# A Helical Minibinder on the Leu67 Face of Adenylyl-Sulfate Kinase

The surface covered here belongs to adenylyl-sulfate kinase from Ekhidna sp. At its center lies a greasy strip made of the target's Leu64, Leu67 and Leu68, with Val32 and Ile73 nearby. Charged residues frame it: Arg60, Lys63 and Lys66 on one side, Asp22, Arg25 and Glu26 on another. The loop from Pro29 to Thr31 forms a further edge.

Every structure and every outcome described below is computed; none has been measured in a laboratory.

Target sequence: MVISLIGLSGSGKSIVGRELVDRLRERYPNTVLLDGDELRATIAPDLGHTYEDRRESEARRSKLCKLLHNQGIHVVCAGLSNYPEWRNWCRENISHYFEVYLHVPLELLEKRDRKQIYDKARQGLLDNVVGINIPFVPPEHPDITIDNIGEISVDHLAKRILDALPTDYLSFS

The binder is an 83-residue helical minibinder.

Starting binder sequence: GLDDDDFDRVRERFKKMGLTEYISKKDFRTLFDALEKDLDKDAEENGDEALSRADLAWLILAAIAAIAQAVKAQRERRARRRR

Here is the predicted structure of the unmutated complex.
Amino acid sequence: MVISLIGLSGSGKSIVGRELVDRLRERYPNTVLLDGDELRATIAPDLGHTYEDRRESEARRSKLCKLLHNQGIHVVCAGLSNYPEWRNWCRENISHYFEVYLHVPLELLEKRDRKQIYDKARQGLLDNVVGINIPFVPPEHPDITIDNIGEISVDHLAKRILDALPTDYLSFS
Amino acid sequence: GLDDDDFDRVRERFKKMGLTEYISKKDFRTLFDALEKDLDKDAEENGDEALSRADLAWLILAAIAAIAQAVKAQRERRARRRR
Repeated sequence: MVISLIGLSGSGKSIVGRELVDRLRERYPNTVLLDGDELRATIAPDLGHTYEDRRESEARRSKLCKLLHNQGIHVVCAGLSNYPEWRNWCRENISHYFEVYLHVPLELLEKRDRKQIYDKARQGLLDNVVGINIPFVPPEHPDITIDNIGEISVDHLAKRILDALPTDYLSFS
Repeated sequence: GLDDDDFDRVRERFKKMGLTEYISKKDFRTLFDALEKDLDKDAEENGDEALSRADLAWLILAAIAAIAQAVKAQRERRARRRR
């Protein structure tokens, strides 16, 4: 199966993704994490952060998800983002695709802003930040929405996601 | 498709990632060939535009690296459980 984590920068995609993979690997050792920040050097070293670069990078990640899925590998992808065409392509081309929306209000993300991404974008020091310079397009029909506002532990968020999976998704291999 | 020079380039990049202890050269060849075959089959069946040789190489490298990292994590988990 492929679990796609969608949300703005700072929504917890990477930390939730790591917790999901750690839990899945207890029973399914053929589980991988595709983290967008870690993958850029491998699949998109030629791409920047423009709208078109991000769209092409998402295309490559989507094809990588399908490739691994076809090999019987469980995938947690924290690198899918802002392009409905590629979310729809994944849904149409990946038989066991599960879409998670990690929702955090932009104002809360800006208040947290641990990497100073939003502050730098507001100052004009960074271009092409989704939610500031590039409009965010949230998923229209996610399989589950998680409100990650800091009231629930990462452990409980990962459990909610795994409990929401269709029963046959984990037997696919 | 990809040739032996492409294989050598992908293998060298994999070595630079420091992951060679998790996938033998023989298993790397097997994965490389299986992944290329799957990508070629998908392109033919879906009528999609053929991926460039560079894009094929990057996808295969990324897939094998992800698998190697899963093997690494499994070995580290087994080591913790033996305590």

Two binder helices do most of the work. On helix 2, Leu35, Asp38 and Leu39 meet target Leu67, while Asp42 forms a salt bridge with target Lys66. On helix 3, small and greasy residues (Leu59, Ala62, Ala63, Ala66, Ile67) line the hydrophobic strip, and Gln74 and Arg77 reach toward Pro29 and Arg25. Each mutant below is compared with the incumbent, the best design so far.

## Helix 2 over Leu67 and Asn70

The first mutant changes helix 1 and helix 2 together. As a result of Met17 to Tyr and Asp38 to Glu, predicted affinity toward the target is lost, by a wide margin, and the starting design remains the incumbent. Tyr17 now rests on target Thr42, which Met17 only grazes. Glu38 still packs against target Leu67 and Asn70 but gives up Asp38's hydrogen bond to Asn70. The longer acid may place its charge less well, though the pair cannot be separated here.

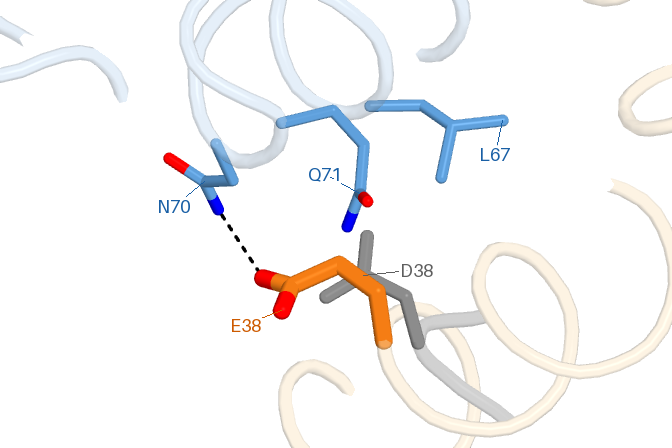
Asp38 to Glu beside target Leu67, Asn70 and Gln71, with the old side chain gray, the new one orange and the target's residues blue. The close-ups each come from a single predicted structure, whose polar contacts are dashed; the text follows the consensus of the predictions, so the two can differ.

The next mutant carries Leu39 to Trp on helix 2 and Leu61 to Asn on helix 3. Predicted binding affinity following these mutations turns out lower, so neither is kept. Leu39 covers target Leu67; Trp39 leaves it and lies against Lys63 instead. Leu61 packs on target Thr42, and Asn61 holds no steady contact. A likely reason is that greasy cover is lost at both places.

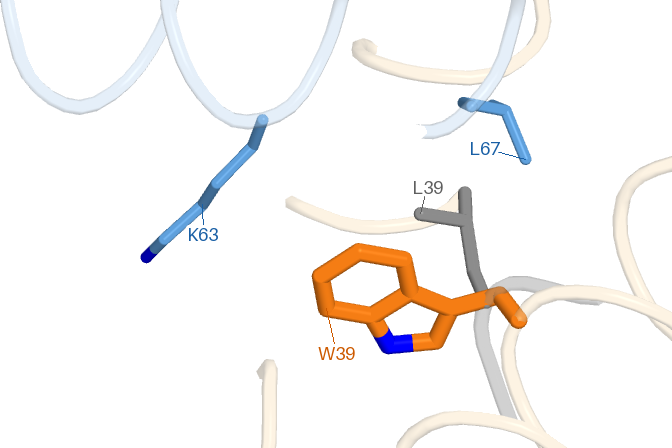
Leu39 to Trp beside target Lys63 and Leu67.

Now helix 2 takes Asp38 to Tyr while helix 3 takes Ala62 to Ile. This variant's affinity for the target is estimated to be far lower than that of the incumbent, which stays unchanged. Asp38 supplies the bond to target Asn70, and Ala62 sits snugly on target Leu64. The model settles on no reliable pose for the mutant, so there are no new contacts to compare. Added bulk at both sites is a plausible problem.

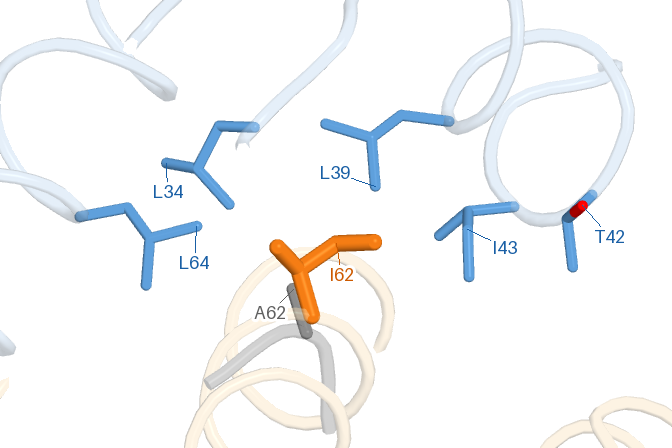
Ala62 to Ile near target Leu34, Leu39, Thr42, Ile43 and Leu64.

## Position 35 and the far end of helix 3

Checked Leu35 to Phe and Ala70 to Val in silico; the pair looks like a binder downgrade, and the incumbent stands. Phe35 keeps Leu35's contacts with target Leu67 and Gln71. Val70 packs on target Asn30, where Ala70 merely brushes the loop. Around them, Asp38 trades its hydrogen bond to Asn70 for one to Gln71, and Ala63 shifts from Leu68 to Leu67. The larger side chains may nudge the helices out of their preferred seat.

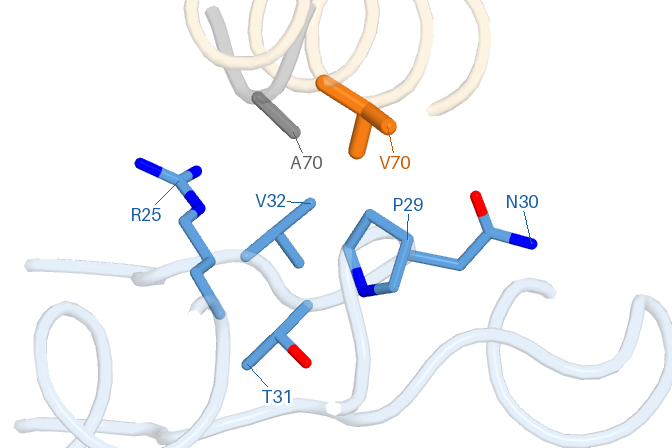
Ala70 to Val near target Arg25, Pro29, Asn30, Thr31 and Val32.

Position 35 changes again, this time with the end of helix 3. What Leu35 to Met and Arg77 to Lys do, basically, is boost predicted binding, and both are carried forward in a new incumbent. Met35 touches the same Leu67 and Gln71 as Leu35 did. Lys77 gives up Arg77's packing on target Arg25 and hovers near Asp22 and Glu26. Ala63 also gains contact with Leu67. Methionine's flexible, greasy chain may suit this spot, but the contacts alone do not settle which mutation helps.

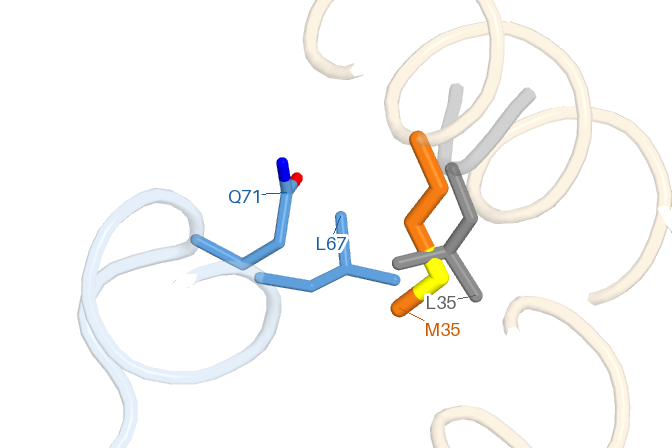
Leu35 to Met beside target Leu67 and Gln71.

## Helix 3 opposite Ile43 and Arg60

Two neighbors on helix 3 change next. With Trp58 to Arg and Leu59 to Tyr in place, the binder appears to outbind the incumbent, and both mutations are carried forward. Trp58 packs on target Thr42 and Ile43 and hydrogen-bonds to the backbone of Thr42. Arg58 keeps only Ile43 and sits near the like-charged Arg60. Tyr59 holds on to Leu59's partners, Lys63 and Leu64, and adds Ile43 and Arg60. Gln74 gains a hydrogen bond to the backbone of Arg25. Tyrosine's broader aromatic surface could account for the gain, although the two changes come together.

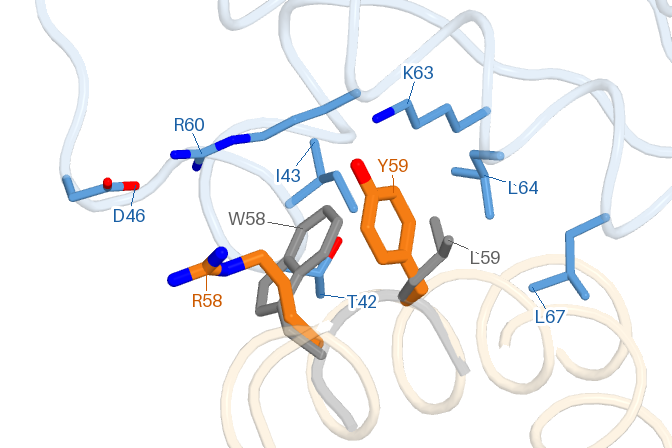
Trp58 to Arg and Leu59 to Tyr among target Thr42, Ile43, Asp46, Arg60, Lys63, Leu64 and Leu67.

## The charged rim

As a result of Asp40 to Glu and Lys77 to Arg, predicted affinity toward the target is neither gained nor lost, and the incumbent stays. Position 40 has no steady target contact with either acid. Arg77 forms a salt bridge with target Glu26, which Lys77 only approaches, but Gln74 loses its hydrogen bond to the backbone of Arg25. The new bond and the lost one may roughly offset each other.

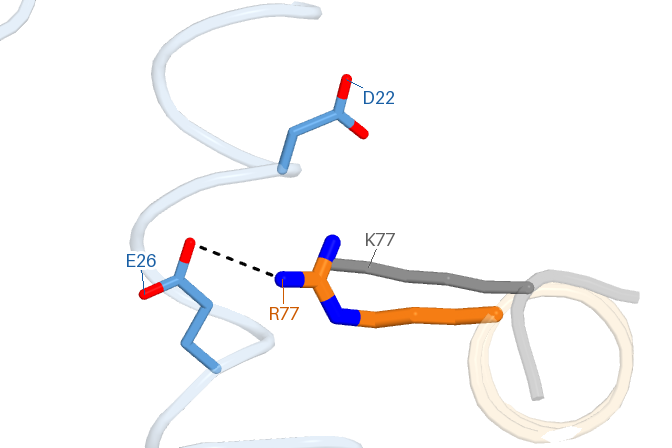
Lys77 to Arg beside target Asp22 and Glu26.

A mutant with Asp42 to His on helix 2 and Ala70 to Met on helix 3 comes next. Predicted binding affinity following these mutations turns out much lower, and neither is kept. His42 still packs on target Lys66 but lacks the salt bridge that Asp42 makes. Met70 reaches Thr31 and Val32 as well as Asn30, yet Gln74 loses its hold on Arg25 and Pro29. Losing a negative charge opposite a lysine probably hurts, and Met70 may add to the damage.

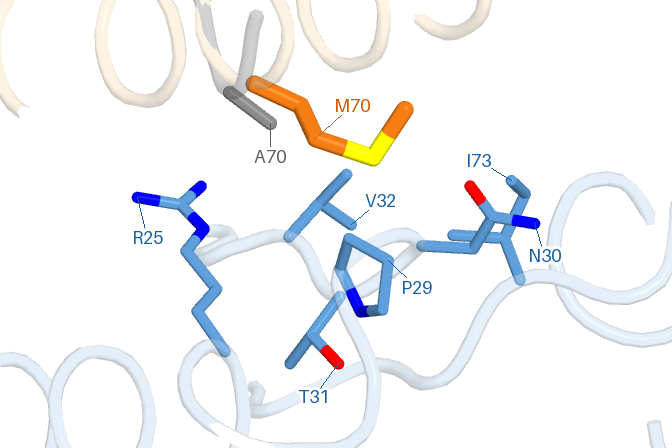
Ala70 to Met near target Arg25, Pro29, Asn30, Thr31, Val32 and Ile73.

The Lys16 to Ala, Lys26 to Ala variant's affinity for the target is estimated to be close to that of the incumbent, which is retained. Neither lysine has a steady target contact, and neither alanine makes one. Trimming side chains that do not touch the target would be expected to matter little.

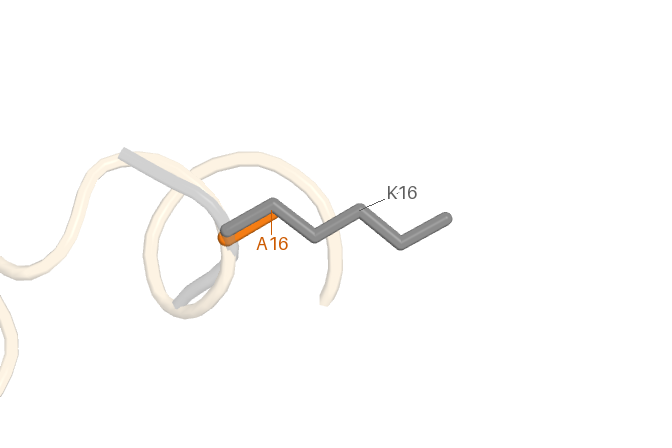
Lys16 to Ala, with no target residue close enough to be drawn.

Checked Lys16 to Ala and Gln74 to Asn in silico; the pair looks like a wash, and the incumbent holds. Position 16 is again without contact. Gln74 packs on target Arg25 and Pro29 and hydrogen-bonds to the backbone of Arg25. The shorter Asn74 stays with Pro29, packing there and bonding to its backbone. Both residues are polar amides, which may explain why the swap is tolerated.

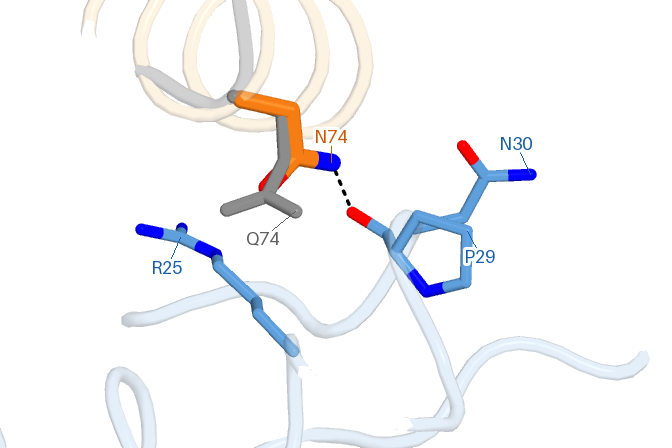
Gln74 to Asn near target Arg25, Pro29 and Asn30.

## Asp38 and Ala70 revisited

What Asp38 to Glu and Ala73 to Leu do, basically, is leave predicted binding as it was, so the incumbent does not change. This time Glu38 keeps both the packing on Leu67 and Asn70 and the hydrogen bond to Asn70. Leu73 makes only loose approaches to target Arg18 and Asp22. Elsewhere, Ala63 and Ile67 lose some leucine contacts, while Leu61 gains Thr42. Preserving the acid and its bond plausibly helps Glu38 pass here.

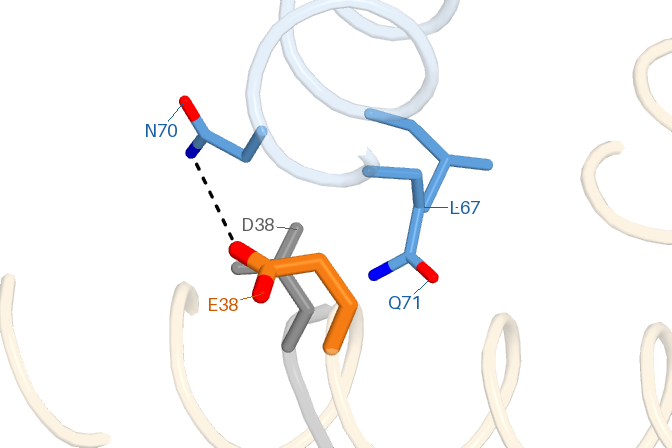
Asp38 to Glu beside target Leu67, Asn70 and Gln71, in the later design.

With Asp38 to Gln and Ala70 to Met in place, the binder appears to underperform the incumbent by a large margin, and both are dropped. Gln38 packs as Asp38 does but makes no hydrogen bond to Asn70. Met70 spreads over Pro29, Asn30, Thr31 and Val32, while Gln74 loses its bond to the backbone of Arg25. Gln38's missing negative charge is one possible cause; Met70's size is another.

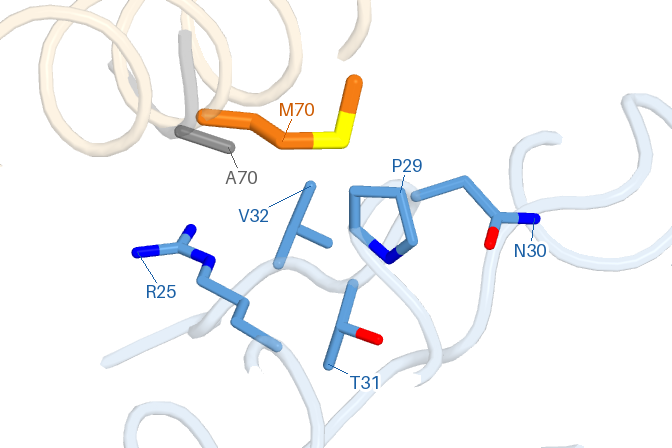
Ala70 to Met near target Arg25, Pro29, Asn30, Thr31 and Val32, in the later design.

## The small residues of helix 3

As a result of Ala62 to Lys and Ala73 to Gln, predicted affinity toward the target is lost, and heavily; the incumbent remains. Ala62 packs on target Leu64, whereas Ala73 hardly meets Arg25. No dependable pose emerges for the mutant. A long, charged side chain against a leucine is the likelier trouble.

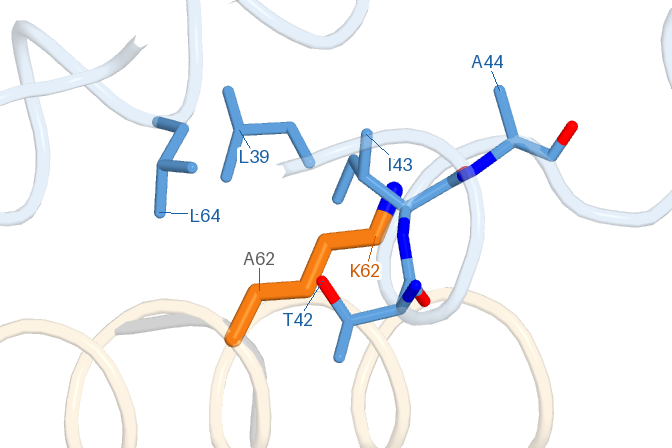
Ala62 to Lys, laid onto the earlier design's pose, near target Leu39, Thr42, Ile43, Ala44 and Leu64.

The following mutant combines Asp38 to Asn with Arg58 to Trp, which restores the starting residue at 58. Predicted binding affinity following these mutations turns out much lower, and the incumbent keeps both of its residues. It has Asp38 bonded to target Asn70 and Arg58 packed on Ile43. The mutant's pose is too uncertain to show what replaces them. Loss of the acid at 38 may contribute, but the contacts cannot apportion the blame.

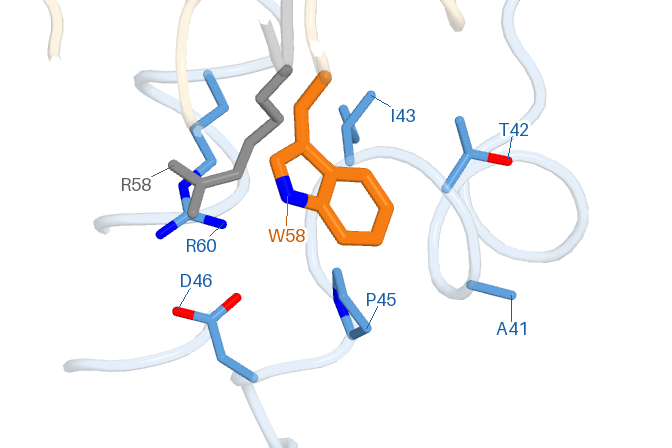
Arg58 to Trp near target Ala41, Thr42, Ile43, Pro45, Asp46 and Arg60.

The Ala62 to Leu, Ala63 to Tyr variant's affinity for the target is estimated to be far lower than that of the incumbent, so both alanines stay. In the incumbent, Ala62 lies on target Leu64, and Ala63 on Leu67 and Leu68. Once more the model gives no trustworthy pose. Two larger side chains probably crowd a close helix contact.

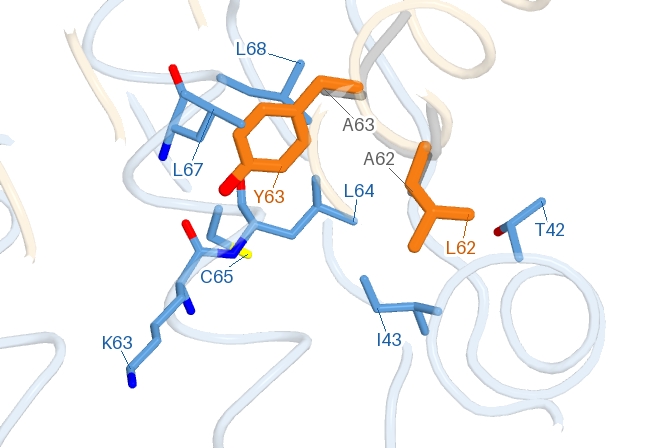
Ala62 to Leu and Ala63 to Tyr, laid onto the earlier design's pose, near target Thr42, Ile43, Lys63, Leu64, Cys65, Leu67 and Leu68.

Checked Arg58 to Gln and Lys77 to Ala in silico; the pair looks like a binder downgrade, and neither is adopted. Gln58 still packs on Ile43, gains hydrogen bonds to the backbone of Thr42 and Ile43, and removes the like charge near Arg60. Ala77, however, has no steady contact, Met17 lets go of Thr42, and Gln74 loses its bond to Arg25's backbone. Those losses may outweigh Gln58's new bonds.

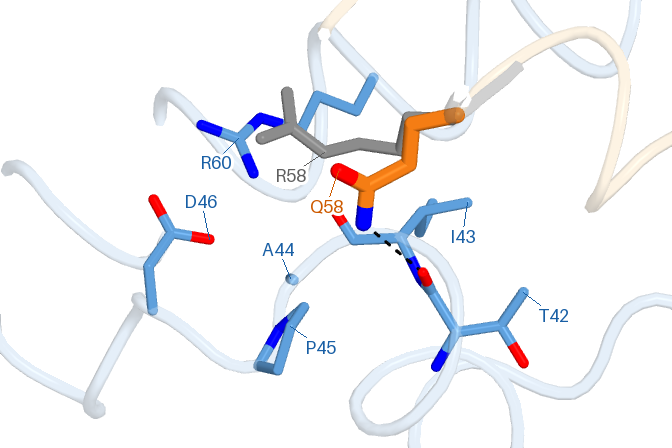
Arg58 to Gln near target Thr42, Ile43, Ala44, Pro45, Asp46 and Arg60.

## What this target wants from a binder

The best design overall is the incumbent carrying Met35, Arg58, Tyr59 and Lys77. It is predicted to bind better than the starting design, and its modelled pose is confident.

Final binder sequence: GLDDDDFDRVRERFKKMGLTEYISKKDFRTLFDAMEKDLDKDAEENGDEALSRADLARYILAAIAAIAQAVKAQREKRARRRR

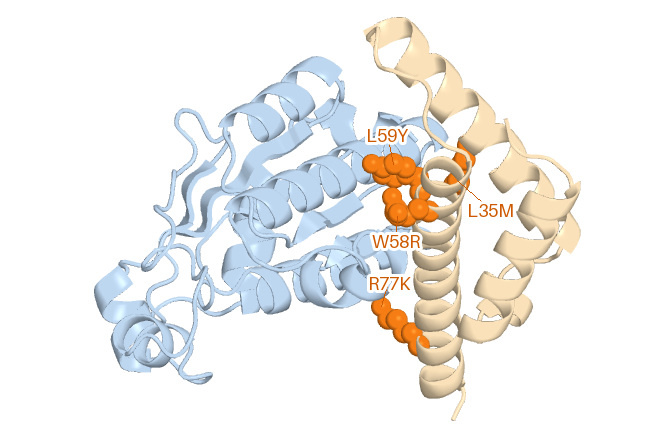
The whole final complex, with the target pale blue, the binder pale orange and the side chains that differ from the start as orange spheres.

The predictions favor a greasy helix face against Leu64, Leu67 and Leu68, edged by well-placed charge. At position 35, a flexible hydrophobic chain such as methionine looks suitable; phenylalanine fares worse, though in different company. Leu39 seems best left over Leu67.

Position 38 favors an acid that bonds to Asn70. Aspartate is the safer choice, since glutamate matches it in one pairing and falls well short in another. Tyrosine, glutamine and asparagine all appear in much weaker mutants. At 42, an acid facing Lys66 is favored over histidine.

Positions 62 and 63 call for alanine: every larger replacement tried there accompanies a large predicted loss. Position 70 also seems to prefer alanine, even though valine and methionine touch more of the loop. Tyr59 with Arg58 is a favorable pair whose shares remain unresolved. At 77, lysine and arginine look interchangeable, and a positive charge near Asp22 and Glu26 seems worth keeping. Position 74 accepts either amide.

The predictions therefore warn against bulk where helix 3 runs close, against neutralizing the acids on helix 2, and against counting contacts as gains by themselves. Because the mutations come in pairs, each of these lessons remains provisional.